Researcher: The target is the addiction module toxin RelE from Dialister: MYSVVFEKQAIKQLSKISKIGQLQIKKLITKIENAENPRYIGKALTHNLKGFWRYRAGDYRVICEIKDDKCIVVVINIGNRREIYDRV

The starting binder is a nanobody, numbered sequentially rather than by an antibody scheme: QVQLQESGGGVVGPGGSLRLACAFSGRTFSDFLMAWFRQTPGEERDFVAAIDDTGSDISYGDFVEGRFTITRDNAKNTVNLQMNFLKPEDTADYYCAAFEGVLVPFSEEYWGQGTQVTVSS

Co-folded model of the target and the binder:
Amino acid sequence: MYSVVFEKQAIKQLSKISKIGQLQIKKLITKIENAENPRYIGKALTHNLKGFWRYRAGDYRVICEIKDDKCIVVVINIGNRREIYDRV
Amino acid sequence: QVQLQESGGGVVGPGGSLRLACAFSGRTFSDFLMAWFRQTPGEERDFVAAIDDTGSDISYGDFVEGRFTITRDNAKNTVNLQMNFLKPEDTADYYCAAFEGVLVPFSEEYWGQGTQVTVSS
């Protein structure tokens, strides 16, 4: 069983997302925490993001790092699949 | 303490309609995002619809396909789900849920007891 924690930047990103978007992310968090292995519901990233995992929550993508030694999943980045929230 | 009470479930034929209601009490209703979820035995709860605290932002699960409409009445402390063109795959327990706070993932969530919807030929 893994616990989900958020990095500071991910908390800031979450606070700028609509309450409905936040609900979609909460559903994902619950699914991750209930999984015996969080990898089963995500997609491993490759190349310069090797070691990170991507999850989908409605219109959002969620980038995580899985730390097996501590049994935690760290949410690093939350972005809208549309460009509105991810534009620099 | 927040209390949620669903009603309006029942048995209908394919293509039929049902209107679910959820009565909210115990706290200030206008502080809450309201949602409907559904569940079949042995599966996780599936997202049906959500309406934010102001009523201005609404979202539906993909399977809804324009057939359901969520509304809220802040004067009566109720949220409703109008379900039209029902299909056998809509058969499930339907749950009302309430989510408070600025950061919904870290907020308390409240759930009703559920109301059964059965769509059979």

Where does it sit?

Modeller: Mostly on a helical stretch of the target from L14 to K27, where lysines lie among hydrophobic residues. The binder's CDR3 reaches target F6, L14, S15, K19, Q22, L23 and K26. CDR1 and CDR2 meet K19 and I20, and the framework meets K27. All structures and binding changes here are computed, not measured. Each variant is compared with the parent sequence, the best design so far, and its edits carry forward only if it does better.

Researcher: Binder D57 in CDR2 rests against target I20. V104 in CDR3 contacts K19, Q22 and L23, with a backbone hydrogen bond to Q22. How do D57E and V104I alter recognition?

Modeller: Predicted recognition improves, and both edits enter the parent sequence. E57 keeps I20 and adds a hydrogen bond to target S18, perhaps through its longer reach. I104 holds Q22 and L23 but eases off K19. Either edit could be responsible.

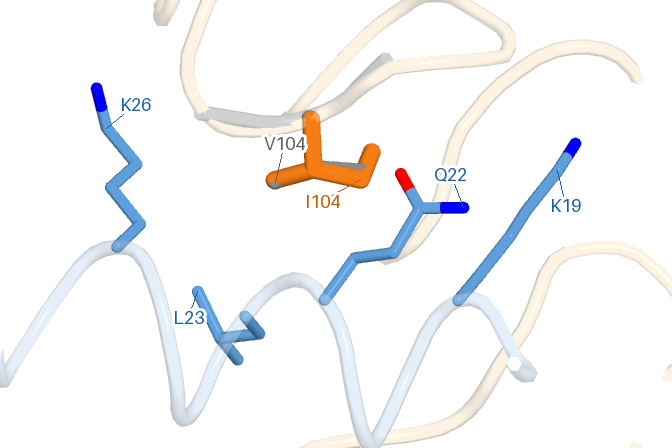
V104I beside target K19, Q22, L23 and K26, with the old side chain gray, the new one orange and target residues blue. Throughout, dashed lines are the polar contacts of just the one model drawn; the description keeps to bonds found in a majority of the models.

Researcher: E57 now contacts S18 and I20, while F99 in CDR3 lies against target L23 and K26. True or false: E57F with F99L strengthens binding.

Modeller: False; predicted binding gets much weaker, with no reliable placement of the binder. Phenylalanine cannot make the S18 hydrogen bond and leucine offers less surface, so either may matter.

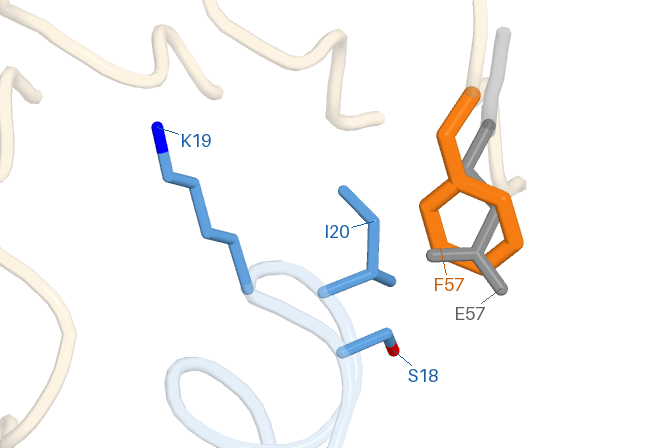
E57F near target S18, K19 and I20.

Researcher: L33 in CDR1 leans on target K19 and I20. Does the L33N variant bind less well than the parent sequence?

Modeller: Yes, far less well in the prediction, and its position is uncertain. A polar amide is probably a poor partner for I20 and the hydrocarbon stem of K19.

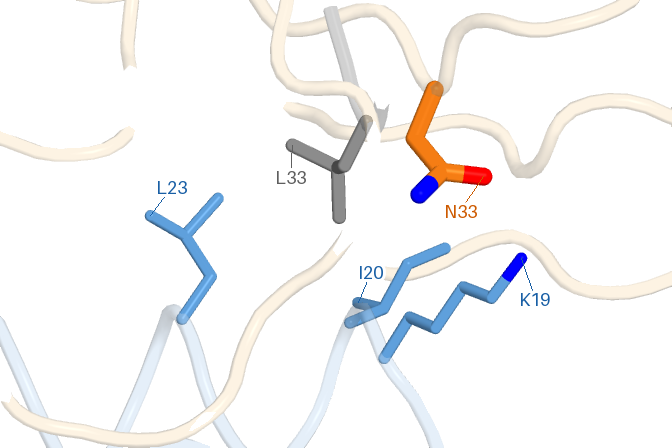
L33N near target K19, I20 and L23.

Researcher: In CDR3, G101 grazes target K19, and I104 contacts Q22 and L23. Do G101D and I104M sacrifice binding strength?

Modeller: Yes, much of the predicted strength goes, and no dependable complex emerges. Aspartate might restrict the loop, or flexible methionine might fit less snugly than isoleucine.

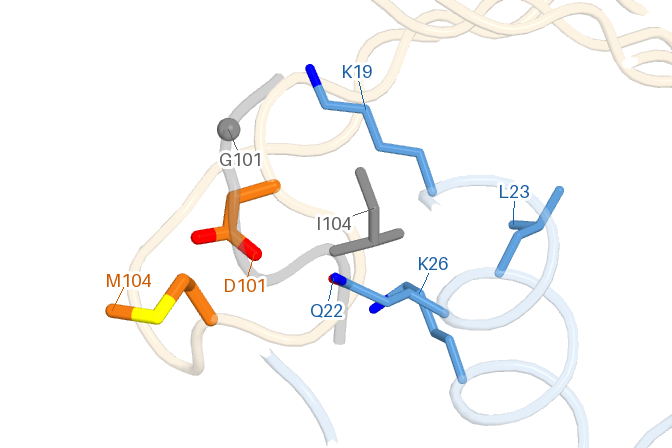
I104M and G101D laid onto the earlier pose, near target K19, Q22, L23 and K26.

Researcher: A50 in CDR2 just brushes target I20 and L23, and S107 in CDR3 brushes K26. How do A50R and S107Y alter recognition?

Modeller: Predicted recognition worsens sharply, leaving the binding mode unresolved. Both edits add bulk where there may be little room, and arginine brings positive charge toward a lysine-rich surface.

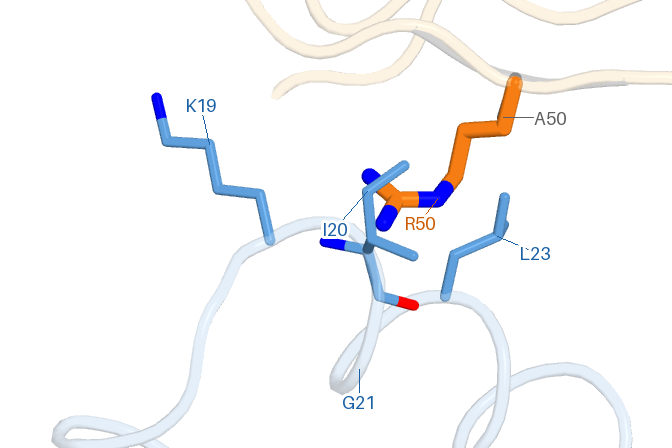
A50R laid onto the earlier pose, near target K19, I20 and L23.

Researcher: L33 contacts K19 and I20, while I51 in CDR2 hardly reaches I20. True or false: L33D with I51S strengthens binding.

Modeller: False; computed binding is far weaker, without a trustworthy fit. As with L33N, lost hydrophobic contact is a plausible cause, though I51S could also unsettle CDR2.

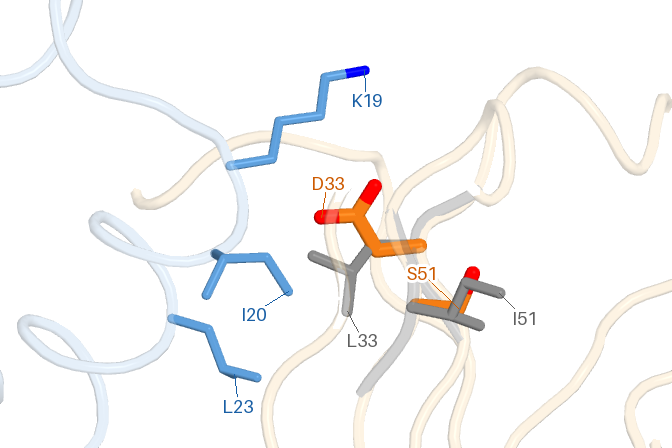
L33D and I51S laid onto the earlier pose, near target K19, I20 and L23.

Researcher: D53 in CDR2 touches target K19 and forms a salt bridge with it. E108 in CDR3 has no lasting target contact. Does the variant with D53L and E108P bind less well than the parent sequence?

Modeller: No, it is predicted to bind better, and both edits are kept. L53 lies against K19 without the salt bridge, and P108 stays off the target. The backbones of binder G101 and V102 now hydrogen-bond to K19, while V102 loses its bond to Q22 and I104 its contact with L23. K19 may be freed for these new partners, or proline may stiffen the loop.

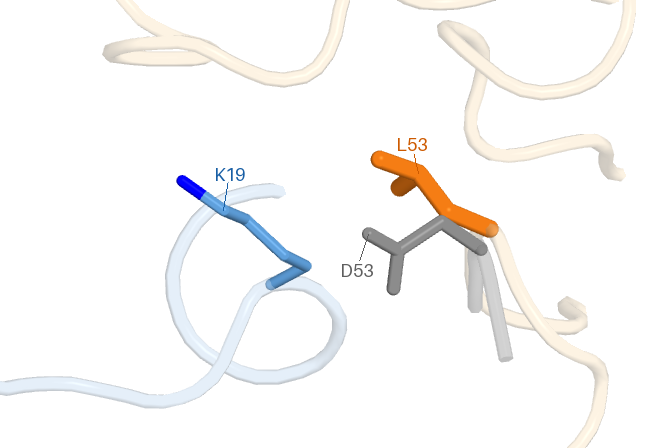
D53L beside target K19.

Researcher: I104 now contacts K19, Q22 and K26, and S107 still skims K26. Do I104A and S107E sacrifice binding strength?

Modeller: Yes, heavily in the prediction, and the binder finds no clear seat. Alanine removes much of the packing surface, and glutamate may not suit this bend of the loop.

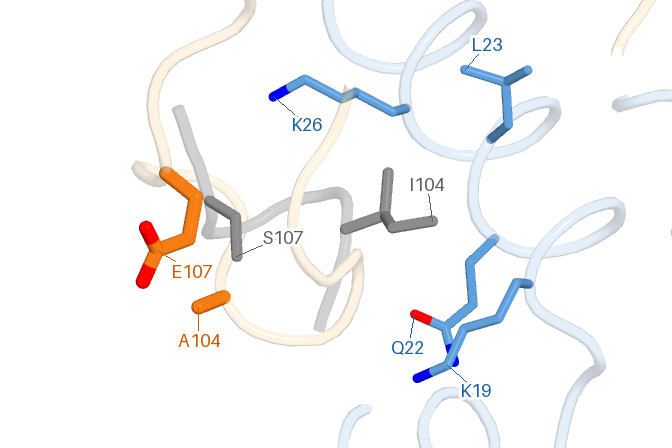
I104A and S107E laid onto the earlier pose, near target K19, Q22, L23 and K26.

Researcher: Take that same S107, at the fringe of K26. How does S107G alter recognition?

Modeller: Predicted recognition improves, so G107 joins the parent sequence. The backbones of G107 and I104 both gain hydrogen bonds to target K26. I104 regains L23, and binder D52 meets I20. Glycine's flexibility probably lets the loop settle around the lysine.

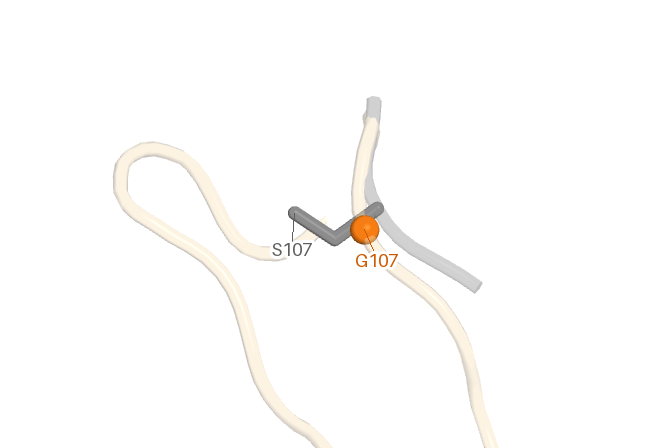
S107G, with no target residue near enough to be drawn.

Researcher: G107 has that backbone bond to K26. True or false: G107D strengthens binding.

Modeller: False; modelled binding gets much weaker. D107 makes no stable target contact, and D52 leaves I20, although L53 gains contact with K19. Backbone shape seems to matter more here than a charge opposite to the lysine's.

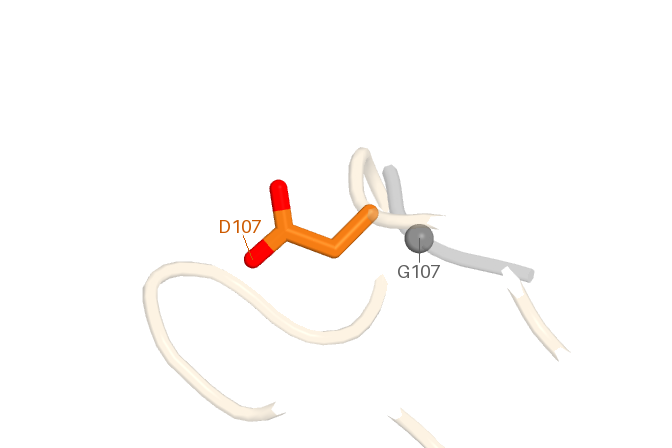
G107D, with no target residue near enough to be drawn.

Researcher: A50 still sits at the edge of I20 and L23. Does the A50L variant bind less well than the parent sequence?

Modeller: Yes, the prediction is far worse. L50 reaches target K19, and binder F47 gains I20 and L23. But L33 loses both of those, and binder F37 loses K27. The added bulk appears to push the binder into a poorer position.

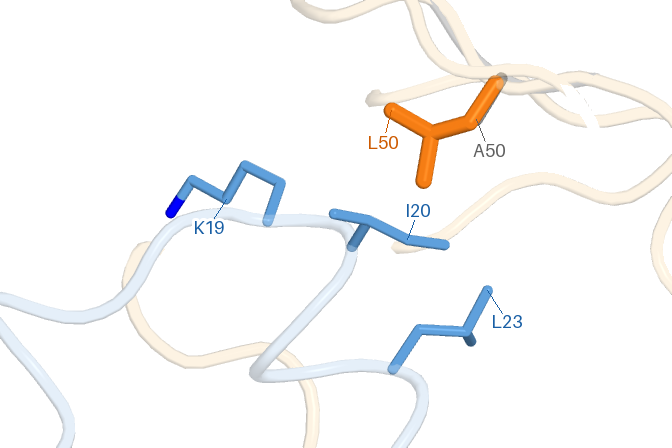
A50L near target K19, I20 and L23, with the old binder laid onto the new pose.

Researcher: L103 in CDR3 nestles against target L14 and S15. Does L103M sacrifice binding strength?

Modeller: Yes, predicted strength falls steeply, and the docking becomes uncertain. Methionine is also hydrophobic, so leucine's branched shape may be what counts.

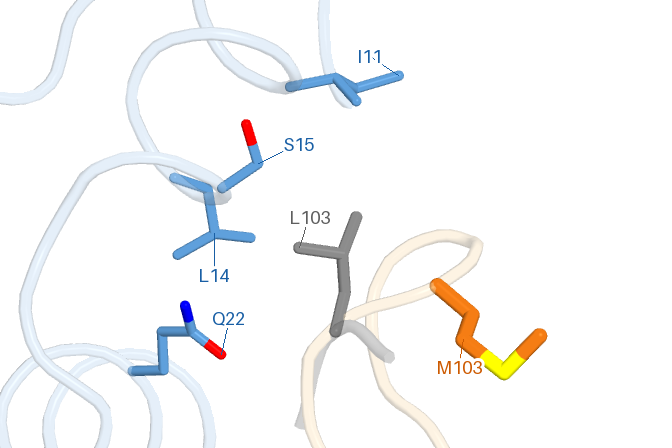
L103M near target I11, L14, S15 and Q22.

Researcher: D52 in CDR2 touches target I20. How does D52M alter recognition?

Modeller: Predicted recognition worsens greatly, with no convincing arrangement. The contacts don't explain this, since methionine ought to suit an isoleucine neighbour.

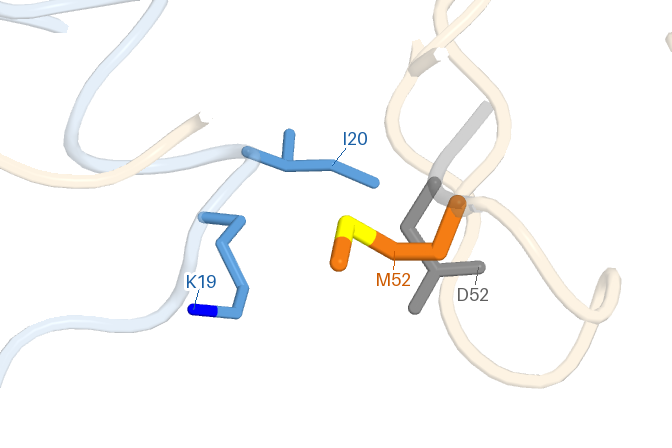
D52M near target K19 and I20.

Researcher: A50 lightly meets I20 and L23, and F106 in CDR3 presses on target F6 and L14. True or false: A50L with F106Q strengthens binding.

Modeller: False; predicted binding is much weaker and the complex ill defined. Glutamine seems a poor match for that hydrophobic patch, but A50L already does badly alone, so F106Q's share is unknown.

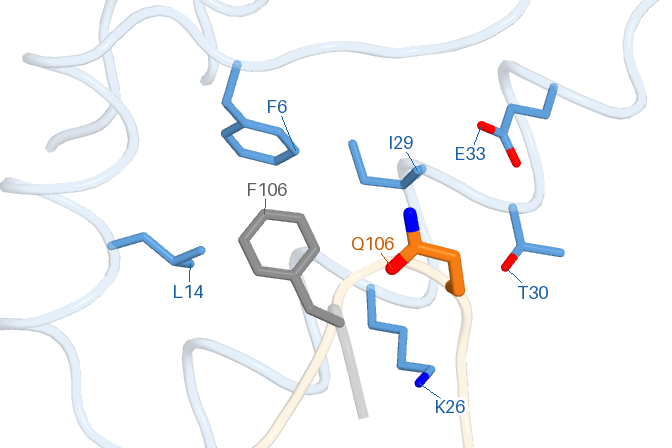
F106Q laid onto the earlier pose, near target F6, L14 and K26.

Researcher: I104 covers K19, Q22 and L23, with backbone bonds to Q22 and K26, while F106 covers F6 and L14. Does the variant with I104S and F106L bind less well than the parent sequence?

Modeller: Yes, far less well as modelled, and it cannot be placed with confidence. Both edits shrink hydrophobic side chains, probably leaving gaps.

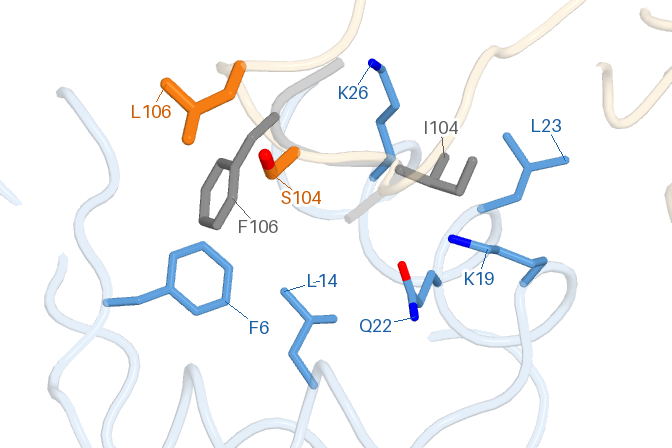
I104S and F106L laid onto the earlier pose, near target F6, L14, Q22 and L23.

Researcher: L33 now spans K19, I20 and L23, and E109 in CDR3 forms a salt bridge with target K26. Do L33R and E109Y sacrifice binding strength?

Modeller: Yes, the predicted loss is large, and no firm orientation remains. Arginine would bring positive charge beside K19, and tyrosine cannot keep the salt bridge. Either could be costly.

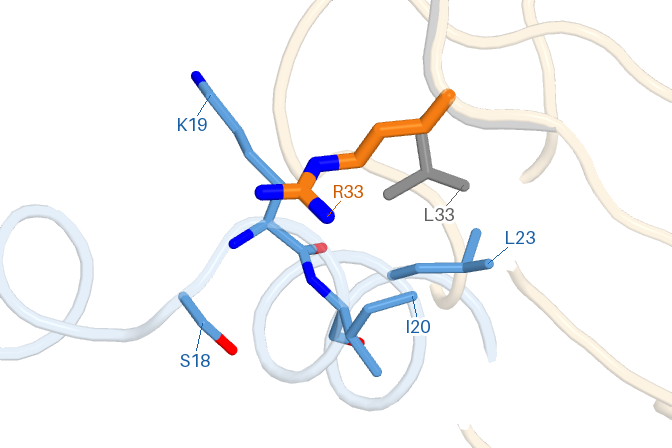
L33R laid onto the earlier pose, near target K19, I20 and L23.

Researcher: G101 hydrogen-bonds to K19 through its backbone, and L103 contacts L14 and S15. How do G101M and L103A alter recognition?

Modeller: Computed recognition is far worse, with the binder's location in doubt. Methionine may crowd the loop near K19, while alanine would leave L14 less covered.

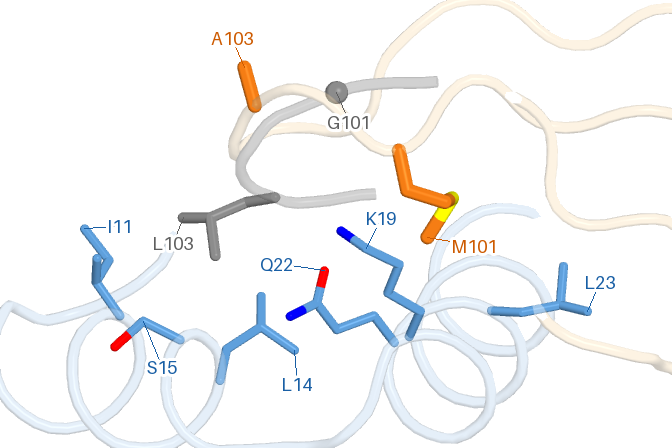
G101M and L103A near target L14, S15, K19 and Q22.

Researcher: F99 lies against L23 and K26. True or false: F99Y strengthens binding.

Modeller: False; predicted binding drops sharply, and no reliable pose results. The only addition is a hydroxyl, which may lack room or a hydrogen-bonding partner.

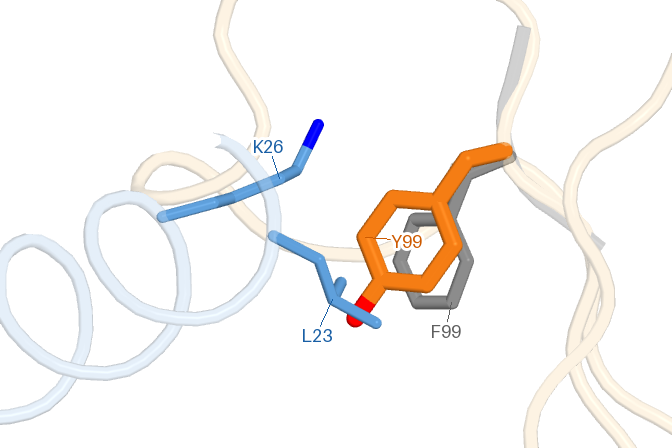
F99Y laid onto the earlier pose, near target L23 and K26.

Researcher: I104 contacts K19, Q22 and L23, and its backbone bonds to Q22 and K26. Does the I104G variant bind less well than the parent sequence?

Modeller: Yes, it is predicted to bind far less well, without a settled position. Glycine retains the backbone groups, so the side chain probably supplies both packing and the loop shape those bonds need.

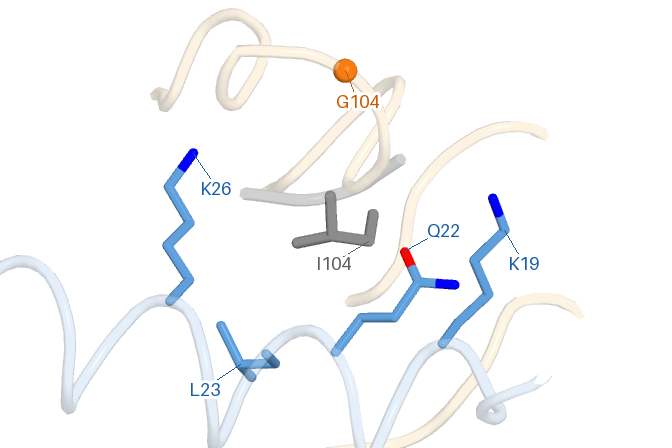
I104G laid onto the earlier pose, near target K19, Q22, L23 and K26.

Researcher: Which design comes out best overall?

Modeller: The one carrying D53L, D57E, V104I, S107G and E108P. It is predicted to bind far better than the start, though its modelled interface is only moderately confident. Its sequence is: QVQLQESGGGVVGPGGSLRLACAFSGRTFSDFLMAWFRQTPGEERDFVAAIDLTGSEISYGDFVEGRFTITRDNAKNTVNLQMNFLKPEDTADYYCAAFEGVLIPFGPEYWGQGTQVTVSS

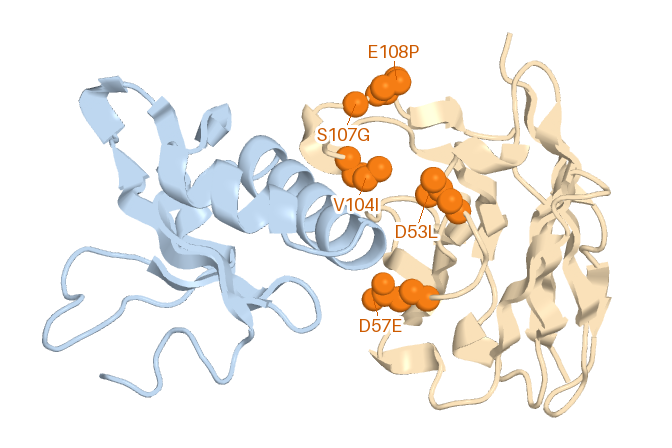
The whole final complex, with the target pale blue, the binder pale orange and side chains that differ from the start as orange spheres.

Researcher: What does this target want from a binder?

Modeller: The predictions favor closely fitted hydrophobic side chains: binder L33 against target K19, I20 and L23, F99 against L23 and K26, L103 against L14 and S15, and I104 against K19, Q22 and L23. P105 and F106 extend that surface over L14, and F106 reaches F6, though neither is tested alone.

They also favor a CDR3 whose backbone hydrogen-bonds to the target's lysines, through G101 and V102 for K19 and through I104 and G107 for K26, with glycine preferred at 107. Polar support comes from binder E57 with S18, S59 with Q24, D62 with R56 and E109 with K26, although their separate contributions are unknown.

They disfavor extra bulk at binder position 50, methionine at 52, a polar residue at 33 and stripping the side chain from 104. Even modest edits such as F99Y and L103M are costly in the models, and an acidic residue near a target lysine is no guarantee of better predicted binding.